The target is a sigma-70 region 4 domain-containing protein from Lactococcus sp. dk310, or possibly just one domain of it. The binding site combines a hydrophobic, helical surface with a positively charged stretch rich in arginine. The binder is a three-helix miniprotein of 67 residues. All structures and binding effects here are computed, not measured, and may be mistaken.

Target sequence: MNFNFVMKLYFSDFYLKMIDRDKTRQRLRNIDKIKQLQAVCDKHIQALPHDSIEMLKLRYISELTQKEIATQYHIDVRTVRNRTSPVIKALKAELYDVLGDEFSC

Starting binder: MKLTKEQKKRLIEKLRRILEKNGYDVSYEEAEDEVEDFAKLFDKPGKSLSFSEFRSDLKELLKLLYQ

Predicted complex (target, then binder):
């Protein structure tokens, strides 16, 4: 499980969909871990300005490079990096605590 | 992602086998619904996964959900 995949699932609402389905099916062995992944991501992502969130969606869903994102916003790539790298670093650290050995940055 | 009939059948059988090994009794129809839901999750405009990439991602999802 790598960071890019964790974030792809988050921004695709995958964790929310599984949590909602499990309310009736109750089959997910790891439902508490899935709730924790959603909560950790929400904690860091929901605190961001809207443009920073959209840049992360472009990176992890649309798989744009930082240069491509910078071009789309007509800004310097350093600005894209400054707006996204701190939250990515914080997320990687906390996700390592949640996933342990199954997590690769 | 668009799957061929044979690719879909193989994934359904694989998903059922994995879930049954983990103690879940899953009908063919339930497994088909799961495969279709996961294929929709990875269906992006302007980008498609190969079948091999989708199968690898599905394996990781099943470990996350059921292991």
């Amino acid at each position: 499980m790598n960071f890019n995949f964790v974030m792809k699932l988050y921004f695709s609402d995958f964790y929310l969909k599984m949590i909602d389905r499990d309310k009736t099916r109750q089959r997910l062995r790891n439902i508490d871990k899935i709730k924790q992944l959603q909560a950790v991501c929400d904690k860091h992502i929901q605190a961001l300005p809207h443009d920073s969130i959209e840049m992360l969606k472009l990176r992890y869903i649309s798989e744009l490079t930082q240069k491509e994102i910078a071009t789309q916003y007509h800004i310097d790539v350093r600005t894209v990096r400054n707006r996204t790298s701190p939250v990515i670093k914080a997320l990687k650290a906390e996700l390592y605590d949640v996933l342990g050995d199954e997590f690769s940055c | 992602m668009k799957l061929t009939k044979e690719q879909k059948k193989r994934l359904i059988e694989k998903l059922r086998r994995i879930l049954e090994k983990n103690g879940y009794d899953v009908s063919y129809e339930e497994a088909e619904d799961e495969v279709e839901d996961f294929a929709k999750l990875f269906d992006k405009p302007g980008k498609s996964l190969s079948f091999s990439e989708f199968r690898s991602d599905l394996k990781e999802l099943l470990k996350l959900l059921y292991q």

Initially, binder helices 2 and 3 cover target F5, L9, F14 and M18, while acidic binder residues pair with target K8, R21, R25 and R27. Each variant is built from and compared with the parent sequence, the best design up to that point. Changes always refer to the binder.

## Variant 1

K14M+E34I+K44F+L65A is predicted to be advantageous. Loop residue F44 rests against target I61, which the lysine only grazed. I34 gives up salt bridges to target R21 and R25, but binder D33 takes them over. M14, like the old lysine, makes no lasting contact. A65 loses target F14, L28 and I34 and the backbone bonds to R29 and N30, keeping only M18. The new hydrophobic contact may help, though no single change can be credited. All four enter the parent sequence.

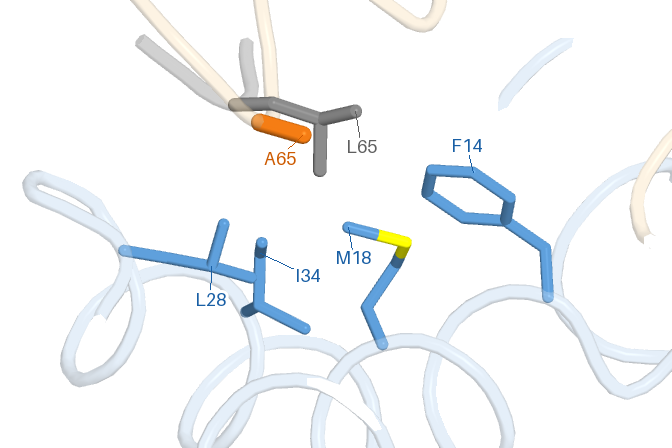
L65A beside target F14, M18, L28 and I34, with the old side chain gray, the new one orange and target residues blue. Here and below, any dashes link polar atoms that lie close in one sampled model; the text goes by what most predictions agree on, which may be fewer bonds.

## Variant 2

With Y24E+L61F, the modelled interface deteriorates sharply. In the parent, loop residue Y24 lies against target Q26 and R29 and hydrogen-bonds to the R29 backbone, while L61 in helix 3 touches target F5, L9 and F14. The variant cannot be placed reliably, so its contacts are unknown.

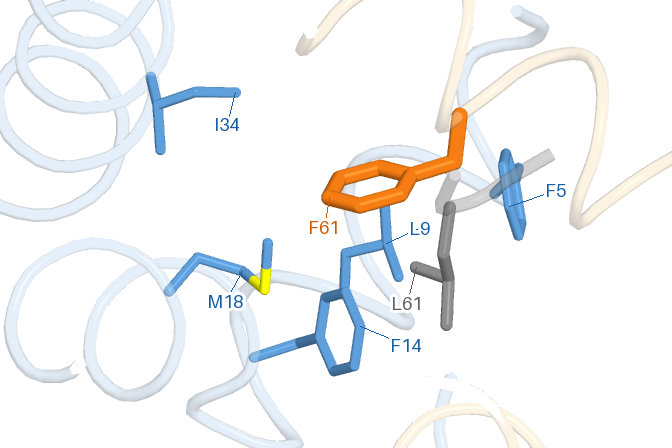
L61F with target F5, L9, F14, M18 and I34.

## Variant 3

D37W+F38D+A65W+Y66G is predicted to be severely damaging. Again, no trustworthy pose emerges. The changes remove D37's salt bridges to target K17 and R21, put a charge where F38 met target F14 and M18, add bulk beside M18, and strip the ring that touched target L28. Any of these could contribute.

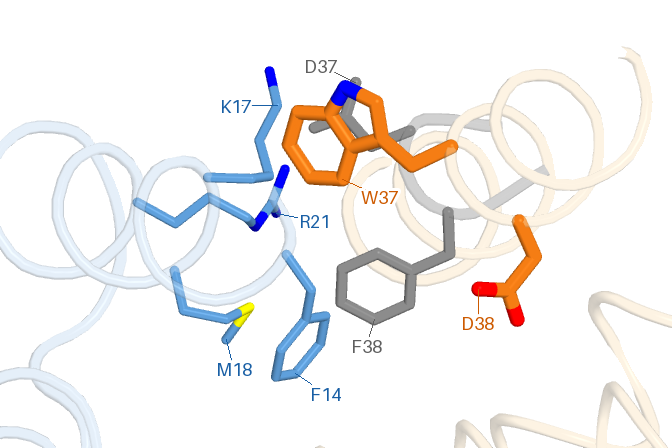
D37W and F38D laid onto the parent's pose, with target F14, K17, M18 and R21.

## Variant 4

E53Q+L61F is inferior by the score. Position 53 makes no stable contact either way. F61 keeps the leucine's partners and reaches target M18, but binder F38 loses M18 and D33 loses target R21. The larger ring may displace its neighbours, so an extra contact need not mean a better fit.

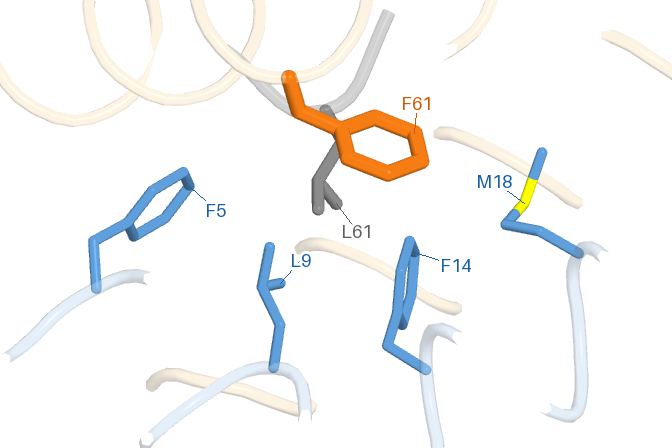
L61F among target F5, L9, F14 and M18.

## Variant 5

F42I+K47R+D57E+L61Y is predicted to be highly damaging. I42 leaves target L9 and S12. R47 trades a salt bridge with target E63 for a place near K8, a like charge. Y61 exchanges target F5 and L9 for M18, while E57 preserves the aspartate's contacts. Lost packing and repulsion are both plausible causes.

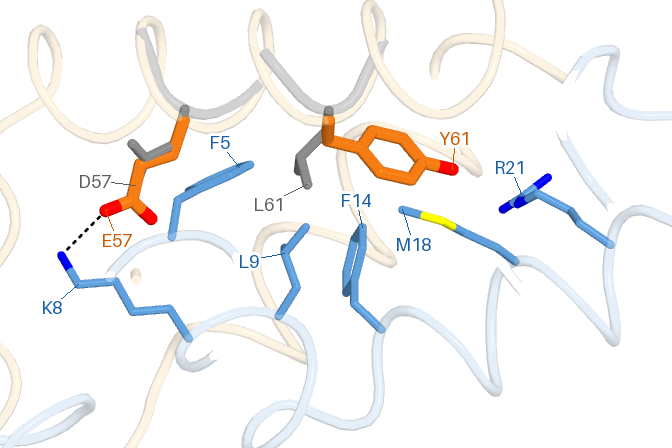
L61Y and D57E near target F5, K8, L9, F14, M18 and R21.

## Variant 6

The modelled interface deteriorates greatly under N22M+Y24E. Both positions hydrogen-bond to target R29 in the parent, and the variant has no dependable pose. Replacing Y24 has now twice accompanied this result, hinting that it helps seat the binder.

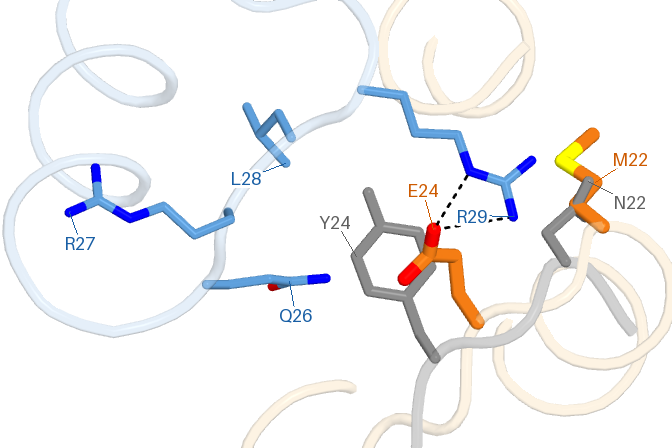
Y24E and N22M beside target Q26, R27, L28 and R29.

## Variant 7

N22L+D33E+D57F+L64M scores as inferior to the parent. L22 and E33 retain their predecessors' polar contacts. F57 still touches target F5 but forfeits the salt bridge to K8, and M64 swaps target L37 for F14. Binder L41 and F42 each lose a contact too, leaving the cause unclear.

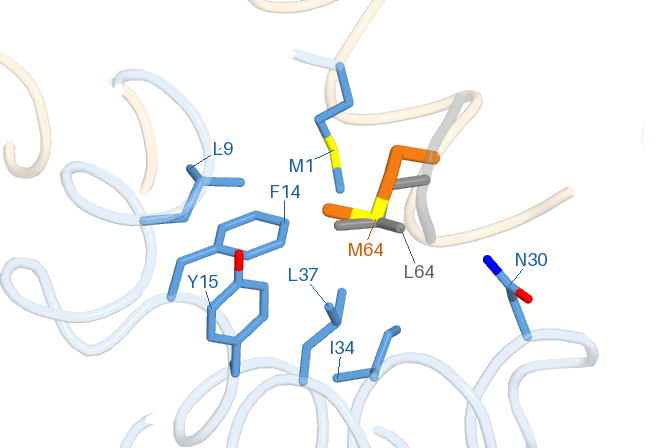
L64M with target M1, L9, F14, Y15, N30, I34 and L37.

## Variant 8

For E53Q+D57F, the modelled interface improves. Q53 remains free of lasting contacts. F57 again sacrifices the salt bridge, but here its ring lies across target F5, K8 and L9, and binder F42 gains target F14. This broader nonpolar cover is a likely explanation, although it did not form in variant 7 and the two changes are not separated. Both join the parent sequence.

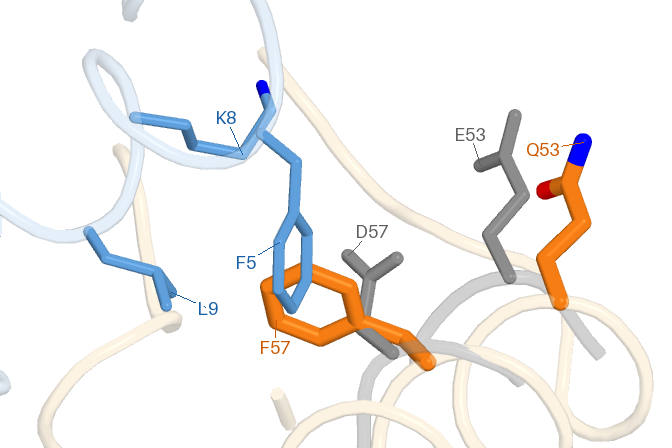
D57F and E53Q with target F5, K8 and L9.

## Variant 9

F42L+E60D is far inferior by the score. D60 still touches target F5, but L42 loses L9, S12 and F14, and binder F57 comes away from target K8 and L9. Like isoleucine earlier, leucine seems unable to span the surface that the ring covers.

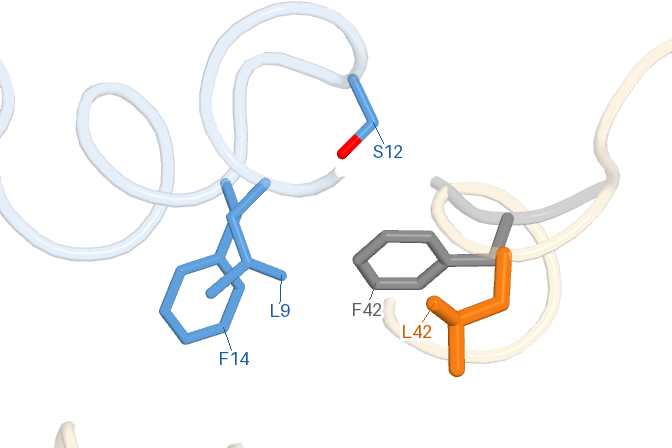
F42L near target L9, S12 and F14.

## Variant 10

G23A+D25N+D37W+L61I is predicted to do substantial damage. A23 only brushes target Q26, N25 gains a backbone hydrogen bond with it, and I61 keeps the leucine's partners. W37 lies against target F14 and K17 but cannot form the aspartate's salt bridges, and binder D33 loses its own. Nonpolar contact appears a poor substitute for charge pairing here.

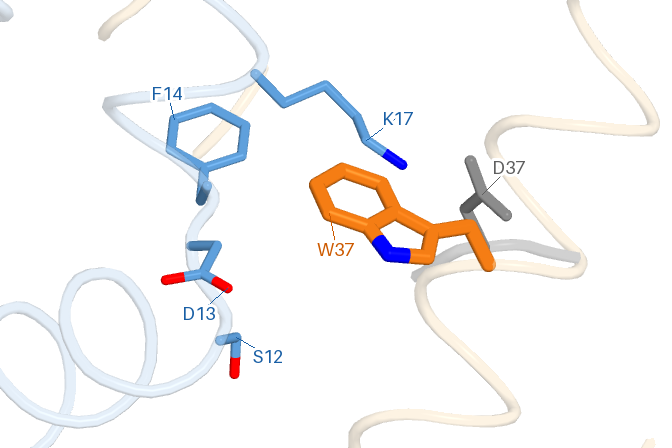
D37W with target S12, D13, F14 and K17, the old binder laid onto the new pose.

## Variant 11

Y24E+L41G+L49P+L61F makes the modelled interface deteriorate markedly. The binder shifts, and E24 meets target R27 instead of Q26 and R29. G41 loses the leucine's contact with target F14 and scarcely reaches K17. P49, previously without a partner, skims target I61. F61 adds target Y15 and M18, evidently without compensating.

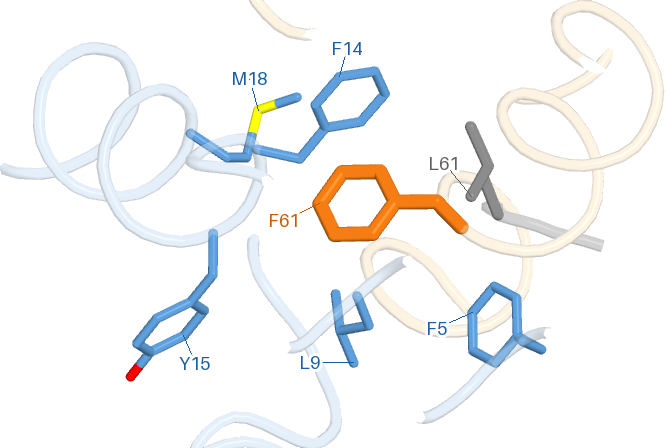
L61F among target F5, L9, F14, Y15 and M18.

## Variant 12

By the score, E60D+L61F is much inferior. The shorter D60 makes only glancing contact with target F5 and M1. F61 again reaches target M18, while binder D33 loses both salt bridges and Y24 its packing against target R29. The disturbance seems to spread well beyond helix 3.

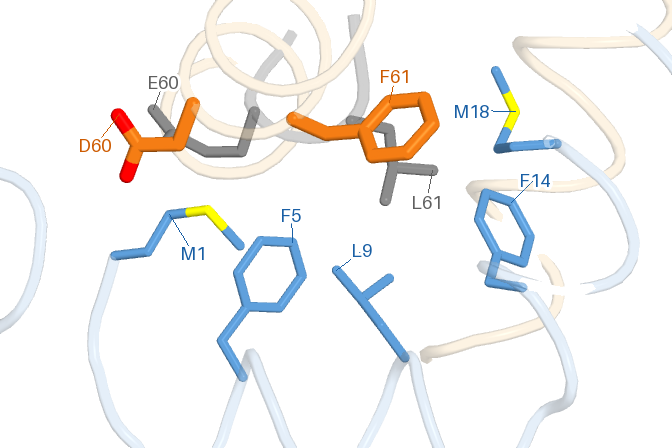
L61F and E60D with target M1, F5, L9, F14 and M18.

## Variant 13

D25E+L61F is predicted to be damaging. E25 gains a backbone hydrogen bond with target Q26, but F61 leaves target F5 and L9 for M18. As in variant 4, binder F38 loses M18 and D33 loses target R21, consistent with crowding by the ring.

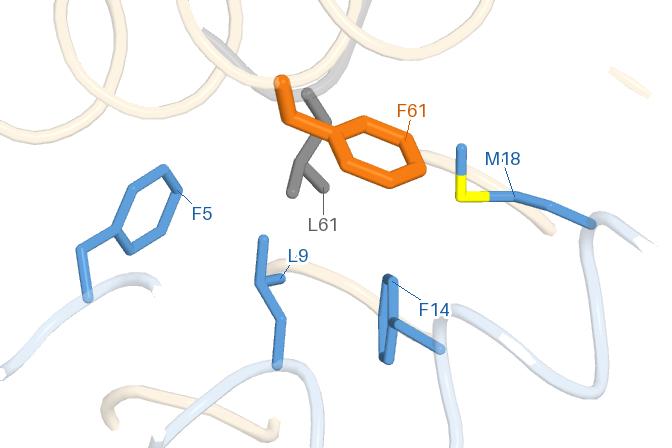
L61F beside target F5, L9, F14 and M18.

## Variant 14

Under N22M+F38A+F44Y+Q53K, the modelled interface deteriorates badly. M22 keeps its backbone bond to target R29, and K53 finds no partner. Y44 adds contact with target S62 and a hydrogen bond to E63. However, A38 loses target M18 and hardly reaches F14, and binder F42 leaves target L9 and S12. Losses at the hydrophobic centre probably outweigh gains at the rim.

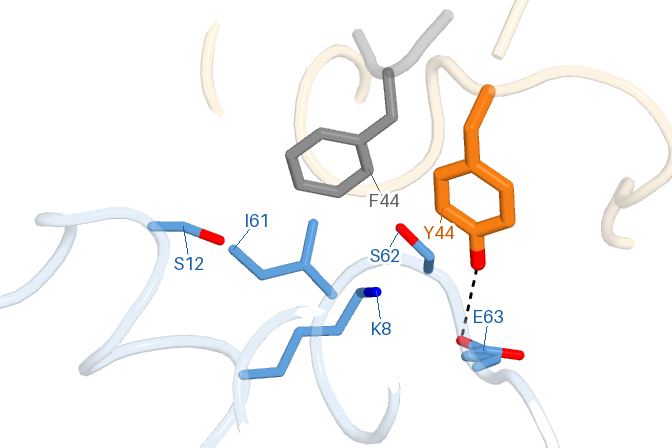
F44Y near target K8, S12, I61, S62 and E63.

## Variant 15

L15A+Y24E proves far inferior by the score. Position 15 has no persistent target contact, although shortening it could loosen the binder's own fold. E24 retains only a faint touch of target R29, losing Q26 and the hydrogen bond. This again points to the tyrosine.

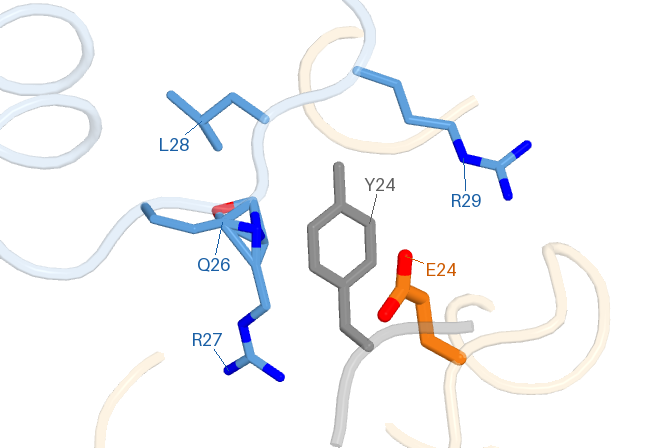
Y24E with target Q26, R27, L28 and R29.

## Variant 16

Y24E+D33E+F57D+L64M is predicted to be very damaging. The pose moves, with E24 pairing with target R27 and E33 keeping R21 but not R25. D57 loses target K8 and L9 while gaining M1 and N2, and M64 adds target K33. The new contacts apparently cannot replace those of the two aromatic rings.

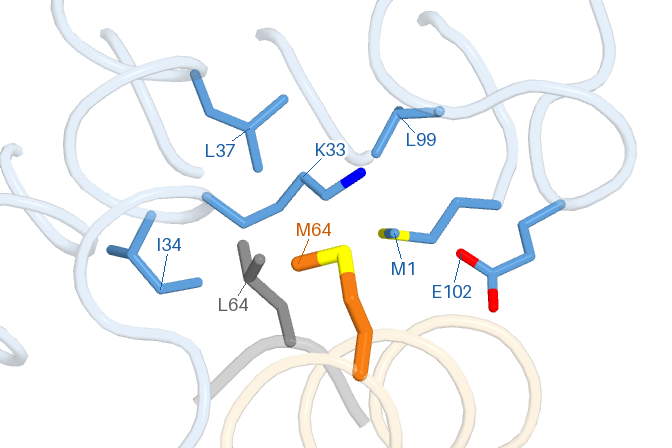
L64M with target M1, K33, I34, L37, L99 and E102, the old binder laid onto the new pose.

## Variant 17

A large deterioration of the modelled interface follows N22I+F44L+K47R+L61F. I22 and R47 preserve the existing contacts. L44 slides from target I61 to S62 and E63, and F61 trades target F5 for M18, which binder F38 loses once more. Two hydrophobic fits may be spoiled together.

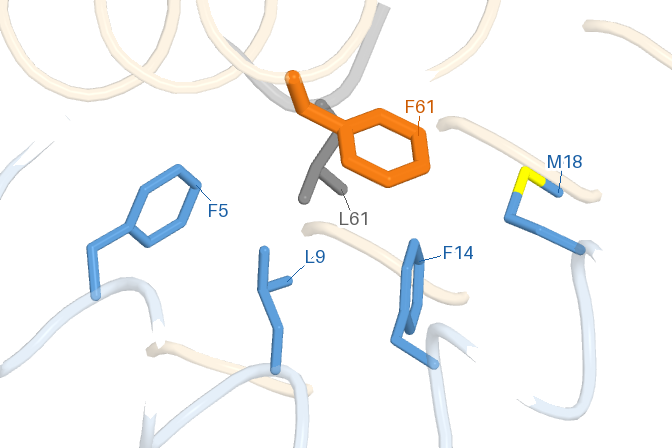
L61F against target F5, L9, F14 and M18.

## Variant 18

Y24E+D43K is predicted to be strongly damaging. Position 43 stays clear of the target. E24 forms salt bridges to target R27 and R29, but the binder shifts, D33 loses both of its salt bridges and F38 leaves target M18. Even with matching charge, glutamate seems unable to position the loop as tyrosine does.

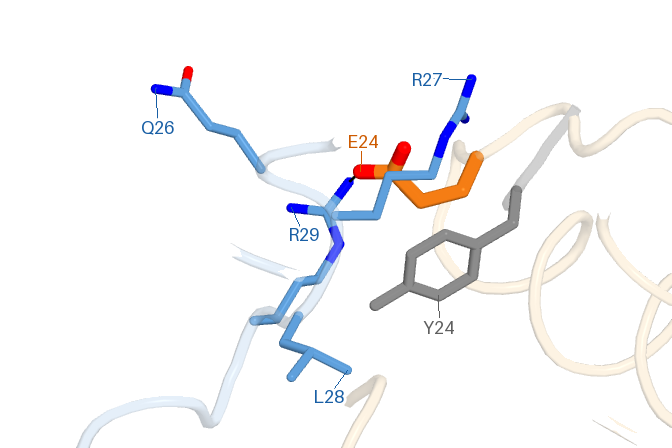
Y24E beside target Q26, R27, L28 and R29.

## Variant 19

Y24E+I34L+F57L+L61I comes out greatly inferior by the score. E24 pairs with target R29 but loses Q26 and the backbone hydrogen bond, while L34 makes fuller contact with target R21. L57 keeps only target F5, and I61 exchanges F5 for M18. Reduced packing at both the loop and helix 3 may be responsible.

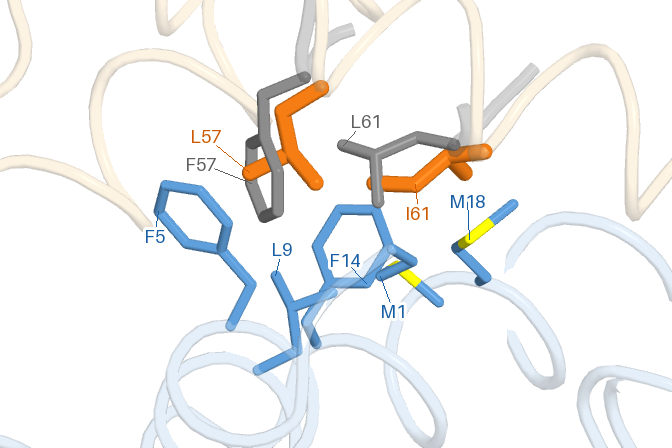
L61I and F57L with target M1, F5, L9, F14 and M18, the old binder laid onto the new pose.

## What the target asks of a binder

The best design is variant 8, carrying K14M+E34I+K44F+E53Q+D57F+L65A. It is far superior to the start by the score, and its interface is predicted with confidence.

Final binder: MKLTKEQKKRLIEMLRRILEKNGYDVSYEEAEDIVEDFAKLFDFPGKSLSFSQFRSFLKELLKLAYQ

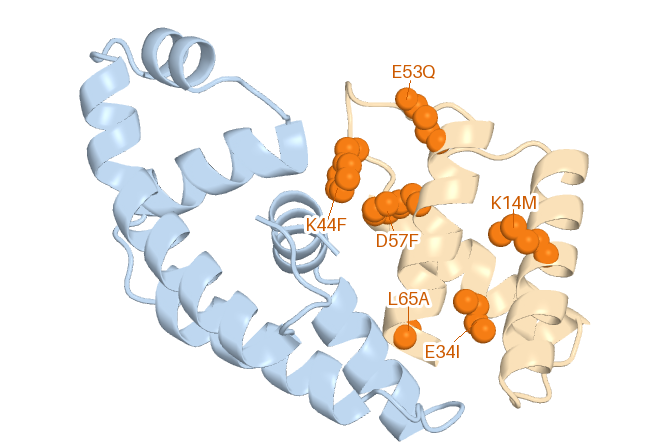
The final complex, with the target pale blue, the binder pale orange and side chains that differ from the start as orange spheres.

The predictions favor close hydrophobic cover of target F5, L9, F14 and M18, supplied by phenylalanines at binder positions 38, 42 and 57 and leucines at 41 and 61. Alanine suffices at 65, and binder F44 extends the cover to target I61. On the charged side, they favor binder D33 and D37 facing target K17, R21 and R25, binder K47 facing target E63, and a tyrosine at 24 against target Q26 and R29.

They disfavor glutamate at 24, despite the nearby arginines, and aromatic or beta-branched replacements for L61. Variants that shrink F38, L41, F42 or E60, or put tryptophan at 37, also fare poorly. Because changes always came in combination, these preferences are inferences, best supported at positions 24 and 61, where the same pattern recurs with many different partners.